# Fitting a minibinder to a WhiB family regulator

A tryptophan in a loop was the landmark of our site on the target, a bacterial WhiB family transcriptional regulator. The same surface held a phenylalanine, cysteines, aliphatic side chains and a few charges. Facing it was a minibinder of 93 residues. Every structure here came from a model, and every effect on binding was predicted from those structures, with nothing measured.

The target sequence: MTGEIPCVAGTADMWFSDVPADVDRARGLCMGCPLRRECLVGALERQETCGVWGGELFLGGLPVPAPKRNGRPPKDAAVLEERLHRQMTRRIDEVLQSA

The starting binder: HPMSYEEFSKKLEEVIEKFKKALAEGDDEAMKVFRDEAVLLVKDIAEYFKDDNPILRELASNLLRDVEKNGGMSPAAFLHHLYLILAVLKANQ

In silico complex, binder last:
């Protein structure tokens, strides 16, 4: 079956969840999606305000590296967030360069 | 003349914009009207390209199934699905 498009093969609710585990699972599933590139490019162009599109979480019109955390940030939150942001930027750049 | 991927893309974009406007305005009756319009258009797209584009056939089949079961789809999931179909149409223009 060539149509392994995860967000429509099962429950779509996970792609629109703000629960970190759901976001991580949705991102992982999107990495194998045959439409990942087109989905991500479209979401960037439309400035999607929420949801996981092409493997990236969108908040307020922009991709973000992680969902908003509840509670007080840990001591090393800035270092982790910078790494996640670089990884996200690299993934997006790779998609856009292959366009 | 025969319909093209570009012509279907434009039609789908139009119905998406109508549905998004209805959603932003909280107009439940308009959302239902444009949801039904979008479903009919997706059926047309799937039938027209059924032999040429198996990804479109699968996306349309999944949308039609999900719309009818478990009380339907949330507006966000419905839009997401339509944008996947649009992405495939645009990639084939």
């Amino acid at each position: 079956m060539t149509g392994e498009i995860p967000c429509v093969a099962g429950t779509a609710d996970m792609w629109f969840s703000d629960v970190p585990a759901d976001v991580d699972r949705a991102r992982g599933l999107c990495m194998g999606c045959p439409l990942r590139r087109e989905c991500l490019v479209g979401a960037l162009e439309r400035q999607e305000t929420c949801g996981v599109w092409g493997g990236e979480l969108f908040l307020g019109g922009l991709p973000v590296p992680a969902p908003k955390r509840n509670g007080r940030p840990p001591k090393d939150a800035a270092v982790l967030e910078e790494r996640l942001h670089r990884q996200m930027t690299r993934r997006i750049d790779e998609v856009l360069q292959s366009a | 003349h025969p319909m093209s991927y570009e012509e279907f893309s434009k039609k789908l974009e139009e119905v998406i914009e109508k549905f998004k406007k209805a959603l932003a305005e909280g107009d439940d009756e308009a959302m239902k009207v444009f949801r039904d319009e979008a479903v009919l258009l997706v059926k047309d797209i799937a039938e027209y390209f059924k032999d040429d584009n198996p990804i479109l056939r699968e996306l349309a089949s999944n949308l039609l199934r999900d719309v009818e079961k478990n009380g339907g789809m949330s507006p966000a999931a419905f839009l997401h699905h339509l944008y996947l179909i649009l992405a495939v149409l645009k990639a084939n223009q």

From the binder's third helix, Ile55 met the target's Leu35, Leu59 met its Ile5 and Val8, and Asn62 also reached Val8. From the fourth helix, His80 lay against the target's Cys7, Phe16 and Trp53, our tryptophan. Around it, the binder's Ala76, His81 and Tyr83 covered the target's Phe16, Val8, Arg46 and Trp53, while the binder's Leu84, Ala87 and Val88 faced the target's Leu35, Glu38 and Cys39.

A script chose substitutions in the binder, making each candidate from the running best, initially the starting design, and comparing the two.

## The face of the fourth helix

We began with Asp66Phe and His80Trp, which together were expected to hurt. The binder's Asp66 had only grazed the target's Val8, whereas His80 had nestled among the target's Cys7, Phe16 and Trp53. A tryptophan may have been too bulky there, but the model could not place this candidate reliably.

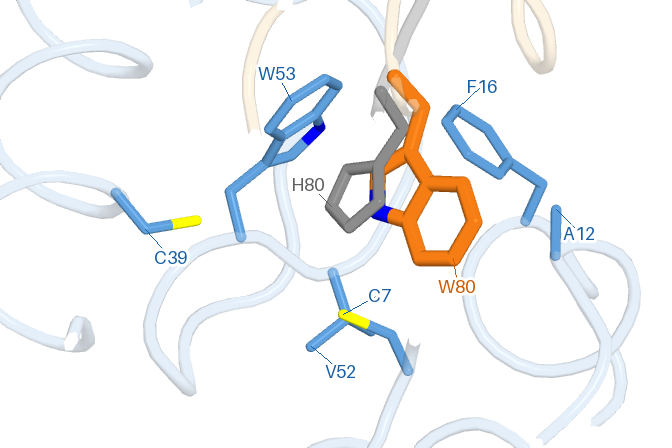
His80Trp near the target's Cys7, Phe16 and Trp53, with the old side chain gray, the new one orange and target residues blue. Here and below, any dashes link polar atoms that lie close in one sampled model; the text counts only contacts that most of the models share.

Ala87Lys with Val88Leu was expected to hurt badly. The original side chains had rested against the target's Glu38 and Leu35, respectively. Lysine beside glutamate might suggest a salt bridge, yet no dependable arrangement emerged, perhaps because lengthening two neighbors crowded the interface.

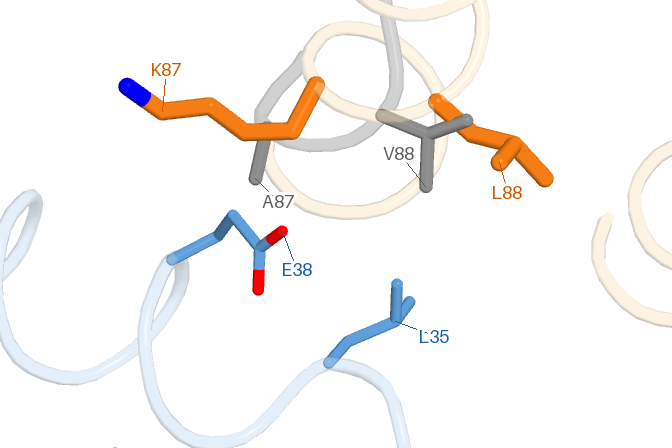
Ala87Lys and Val88Leu beside the target's Leu35 and Glu38.

Next came Leu59Thr and His80Val, a pairing expected to hurt. Both shortened side chains that had met nonpolar target surface, Ile5 and Val8 for the leucine and the Trp53 cluster for the histidine. Lost coverage was a plausible cause, though the new contacts remained uncertain.

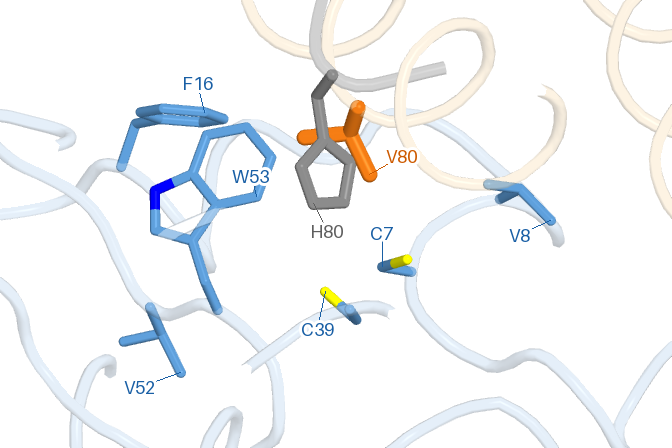
His80Val among the target's Cys7, Phe16 and Trp53.

## Around the target's Ile5, Val8 and Phe16

Ile55Met and Leu59Val were expected to make little difference. The methionine kept the target's Leu35 and added Met1 and Pro34, while the valine let go of the target's Val8 and scarcely reached Ile5. A gain and a loss may have cancelled, and the starting design stayed.

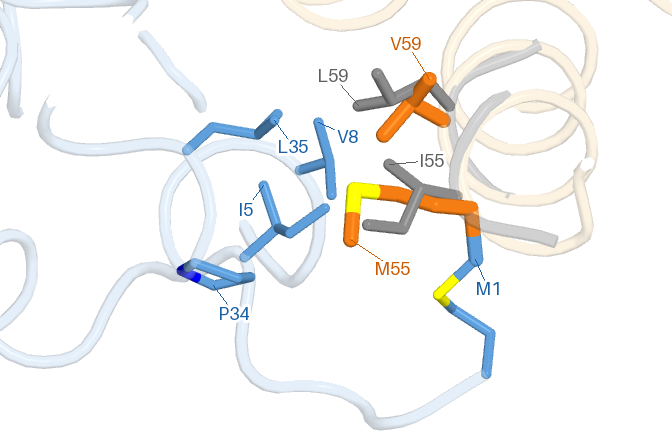
Ile55Met and Leu59Val with the target's Met1, Ile5, Val8, Pro34 and Leu35.

For Glu58Gln with His81Phe, the prediction was essentially unchanged. The glutamate had brushed the target's Gly3 and Glu4, and the glutamine brushed only Gly3. Phenylalanine leaned on the target's Val8 as histidine had, so the interface gained nothing evident, and neither substitution was kept.

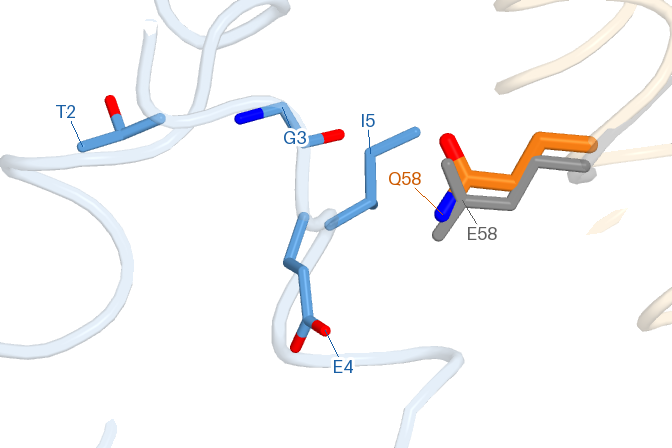
Glu58Gln alongside the target's Thr2, Gly3, Glu4 and Ile5.

Glu58Gln with His80Met was expected to help greatly, and this candidate became the running best. Where glutamate had made glancing contact, glutamine now hydrogen-bonded to the backbone of the target's Ile5. Methionine retained the target's Cys7, Phe16 and Trp53 and added Trp15, and the binder's Arg65 gained a hydrogen bond to the target's Val8 backbone.

Why might that work? A flexible, nonpolar methionine can mold itself to aromatic rings, and glutamine can donate a hydrogen bond where charged glutamate cannot. The previous candidate makes it tempting to credit methionine alone, but the glutamine behaved differently here, so the credit belonged to the pair.

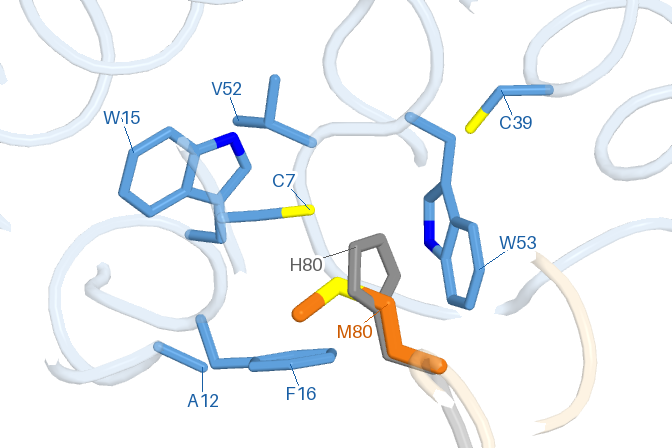
His80Met amid the target's Cys7, Trp15, Phe16 and Trp53.

On that new background, Asn62Gly and Ala76Asn were expected neither to help nor to hurt. Glycine gave up the asparagine's hydrogen bond to the target's Val8 backbone and most of its contact there, although the binder's Leu59 now reached Val8. Position 76 stayed against the target's Phe16. The hydrogen bond seemed dispensable, and the running best stood.

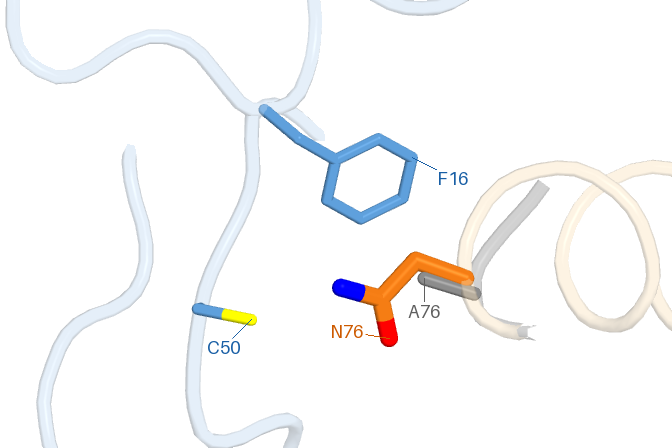
Ala76Asn near the target's Phe16 and Cys50.

## From the target's Leu35 to its Trp53

The combination of Ala87Leu and Ala91Val was expected to hurt. Both alanines had skimmed the target's Glu38. The valine did no more, while the leucine settled against the target's Glu38 and Cys39. Meanwhile the binder's Leu84 left the target's Leu35 and Cys39 for Val8, suggesting that the added bulk displaced a useful neighbor.

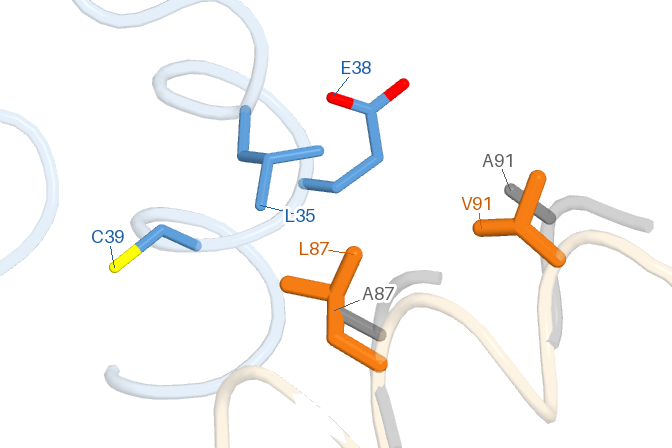
Ala87Leu and Ala91Val opposite the target's Leu35, Glu38 and Cys39.

Leu59Asp with Tyr83Leu was expected to hurt severely, and the model found no convincing way to seat it. A charge replaced the leucine that had met the target's Ile5, and the ring that had lain against the target's Arg46 and Trp53 disappeared. Either burying a carboxylate or losing that broad ring could have been costly.

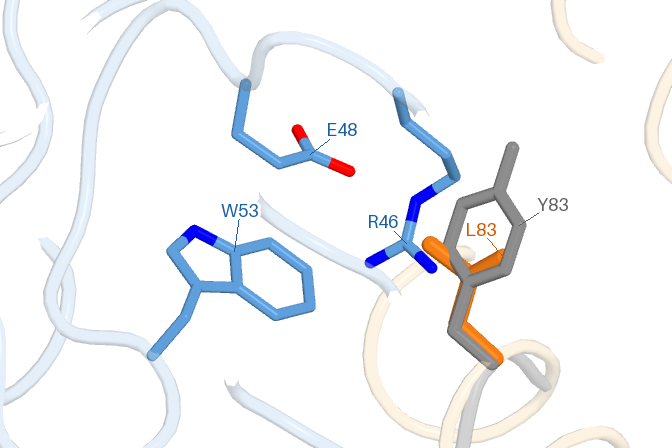
Tyr83Leu, overlaid on the earlier design's pose, with the target's Arg46, Glu48 and Trp53.

Then came Ile55Leu and Leu59Ile, which were expected to help and were both carried forward. Position 55 extended its reach from the target's Leu35 to include Ile5 and Pro34, and position 59 added the target's Val8 to Ile5.

The binder's Gln58 now rested on the target's Ile5 and also hydrogen-bonded to its Gly3 backbone, and the binder's Met80 picked up the target's Ala12. In exchange, the binder lost Arg65's hydrogen bond and Leu84's contact with the target's Leu35. Since leucine and isoleucine are isomers, the gain presumably came from shape, with branches better placed for this nonpolar patch.

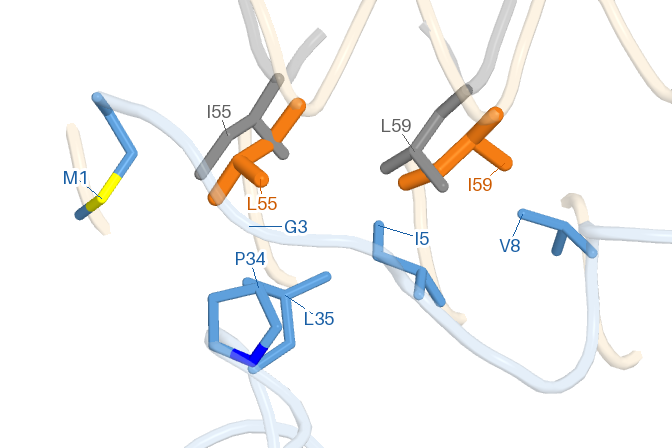
Ile55Leu and Leu59Ile with the target's Ile5, Val8, Pro34 and Leu35.

## The target's N-terminal stretch and charged side chains

Gln58Ile and His81Tyr were expected to hurt a great deal. Isoleucine met the target's Met1 and Thr2 but could not reproduce glutamine's hydrogen bonds to the Gly3 and Ile5 backbone. Tyrosine preserved the contact with the target's Val8. The binder's Leu55 also lost the target's Pro34, and its Asn62 lost the hydrogen bond to Val8. Weaker anchoring of the target's backbone was a likely explanation, though the tyrosine may have contributed.

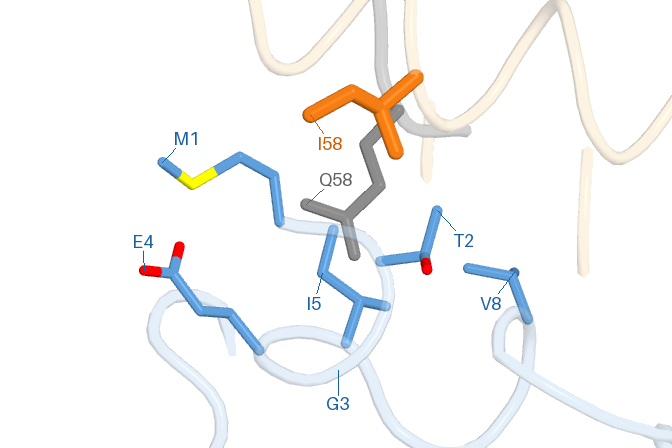
Gln58Ile beside the target's Met1, Thr2, Gly3 and Ile5.

Together, Ala77Arg and Tyr83Asn were expected to hurt. Alanine had hardly reached the target's Ala12 and Phe16, whereas arginine lay against Phe16, formed a salt bridge with Asp13 and hydrogen-bonded to the Cys7 backbone. However, the asparagine kept only the target's Arg46, losing Trp53, and the binder's Met80 lost the target's Ala12. The new polar contacts apparently could not repay those losses.

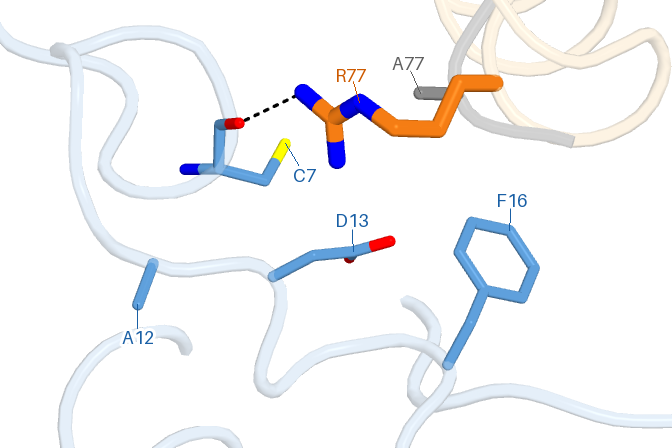
Ala77Arg with the target's Cys7, Ala12, Asp13 and Phe16.

From Lys20Arg and Ala87Ile, no real change was expected, and neither was retained. On the binder's first helix, arginine just reached the target's Arg46, where lysine had made no lasting contact. Isoleucine went beyond alanine's light touch to meet the target's Leu35, Glu38 and Cys39. Other contacts were reshuffled, with the binder's Leu84 replacing its Leu55 on the target's Leu35, so the additions may have been offset.

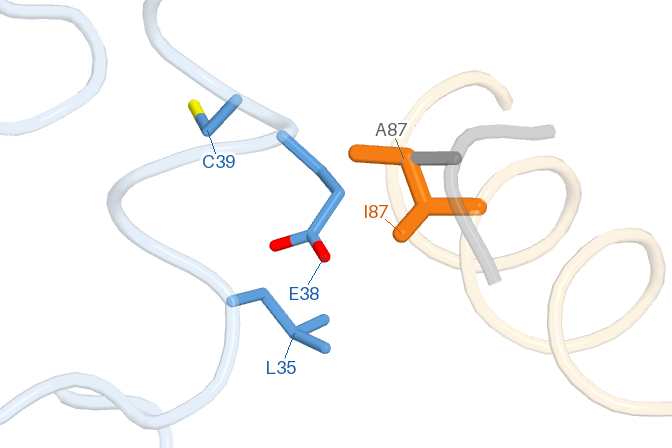
Ala87Ile facing the target's Leu35, Glu38 and Cys39.

Ala77Asp and Ala91Asp were expected to hurt sharply. One alanine had sat at the edge of the target's Ala12 and Phe16, the other by its Glu38. No trustworthy complex emerged, but placing negative charges near the target's Asp13 and Glu38 could well have caused repulsion.

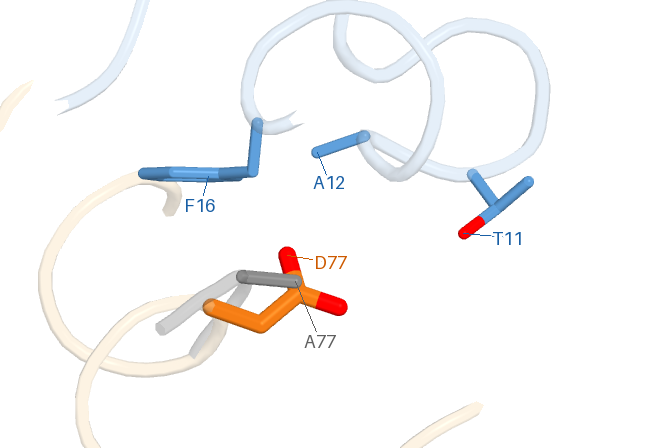
Ala77Asp near the target's Thr11, Ala12 and Phe16.

## Between the target's Val8 and Cys39

The candidate carrying Ala76Ile and Leu84Phe was expected to hurt binding greatly. Alanine had contacted the target's Phe16, and leucine its Cys39. Both replacements stayed nonpolar but demanded more room, so crowding was a reasonable guess, although the placement was too uncertain to confirm it.

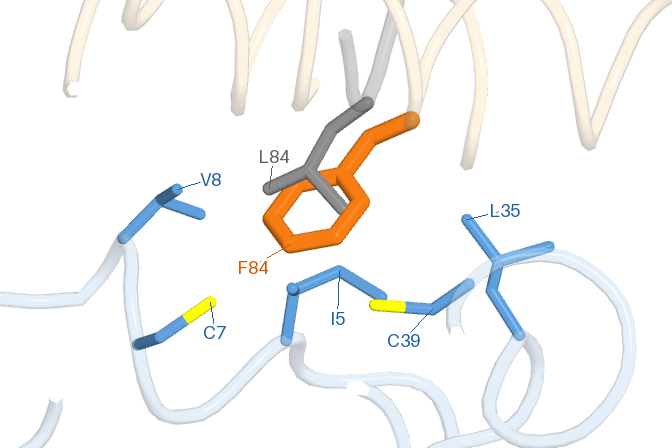
Leu84Phe among the target's Ile5, Cys7, Val8, Leu35 and Cys39.

Glu13Ser with Asn62Ala was expected to leave binding about the same, and was set aside. The binder's position 13 made no persistent contact in either form. Alanine at 62 still rested on the target's Val8 without the backbone hydrogen bond, again suggesting that this bond mattered little.

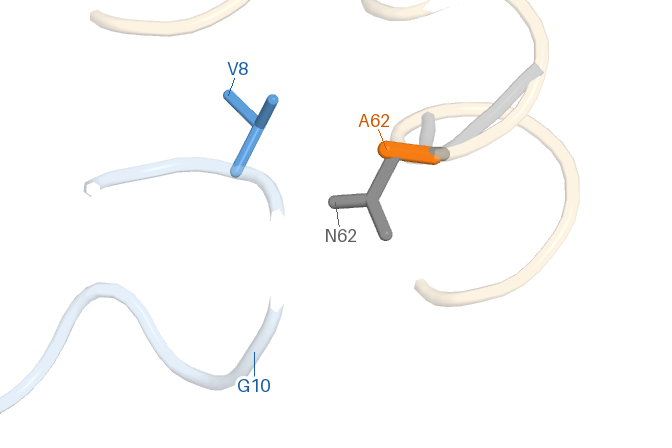
Asn62Ala beside the target's Val8 and Gly10.

Pairing Asn62Phe with Leu84Val was expected to hurt. Phenylalanine lay on the target's Val8 and Ala9 without the old hydrogen bond, and position 84 shifted from the target's Cys39 to Ile5 and Val8. The binder's Arg65 gained hydrogen bonds to the target's backbone from Val8 to Gly10. Yet the binder's Leu55 lost the target's Pro34 and Leu35, and Gln58 lost its bond to the target's Gly3. The interface seemed to have traded away its more valuable contacts.

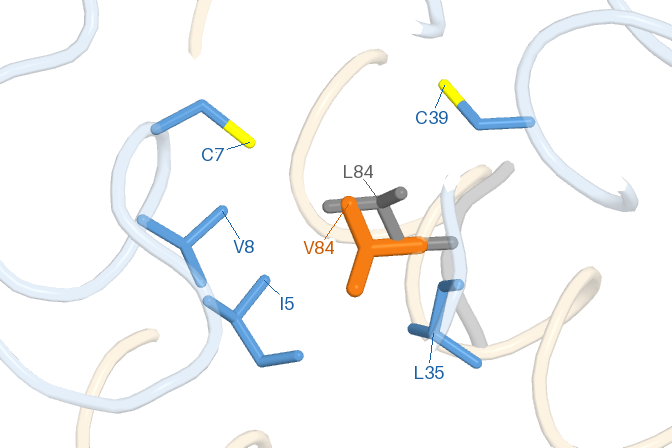
Leu84Val with the target's Ile5, Val8, Leu35 and Cys39.

Tyr83Phe and Leu84Gly were expected to hurt heavily, and left the binder without a credible placement. Phenylalanine preserved the ring that had met the target's Arg46 and Trp53, dropping only a hydroxyl. Glycine removed the side chain facing the target's Cys39 and tends to destabilize helices, making it the likelier culprit, though it was never tested alone.

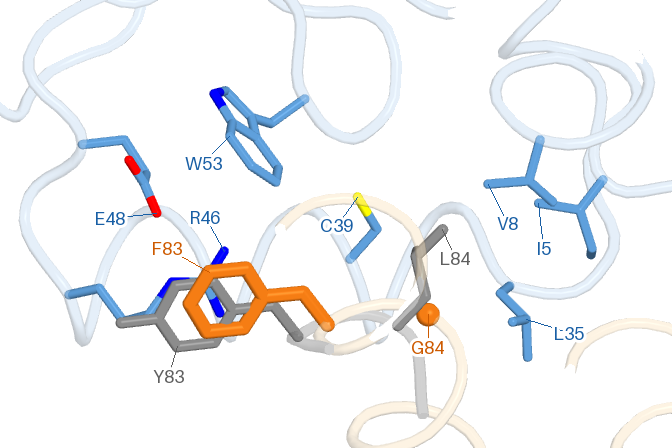
Tyr83Phe and Leu84Gly with the target's Leu35, Cys39, Arg46 and Trp53.

## The interface as a whole

The overall best design carried Ile55Leu, Glu58Gln, Leu59Ile and His80Met. It was predicted to bind far better than the start, and its interface was modelled with confidence.

Its sequence: HPMSYEEFSKKLEEVIEKFKKALAEGDDEAMKVFRDEAVLLVKDIAEYFKDDNPLLRQIASNLLRDVEKNGGMSPAAFLMHLYLILAVLKANQ

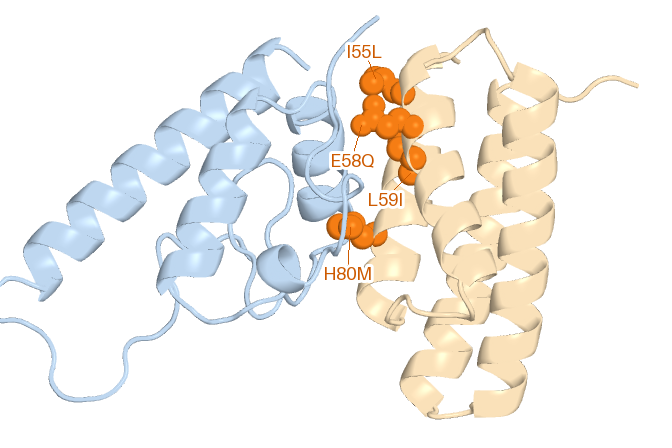
The final complex, with the target pale blue, the binder pale orange and the side chains that differ from the start as orange spheres.

So what did this target want? On the binder's third helix, the predictions favored leucine at 55 and isoleucine at 59, together covering the target's Ile5, Val8, Pro34 and Leu35. Between them they favored glutamine at 58, hydrogen-bonding to the target's N-terminal backbone. Position 62 appeared to tolerate small residues.

On the fourth helix, they favored a flexible methionine at 80 among the target's Cys7, Phe16 and Trp53, an aromatic tyrosine at 83 against its Arg46 and Trp53, and a medium-sized leucine at 84 against its Cys39. The binder's Ala76, His81 and Val88 completed that face, and alanine sufficed at 87 and 91.

The predictions disfavored candidates with polar or charged residues at 59, tryptophan or valine at 80, no ring at 83, a larger or smaller residue at 84, or acids at 77 and 91. Because substitutions came in pairs, each of those warnings remained an inference. Extra contacts alone were no guarantee of a predicted gain, particularly when they came at the expense of a neighbor's fit.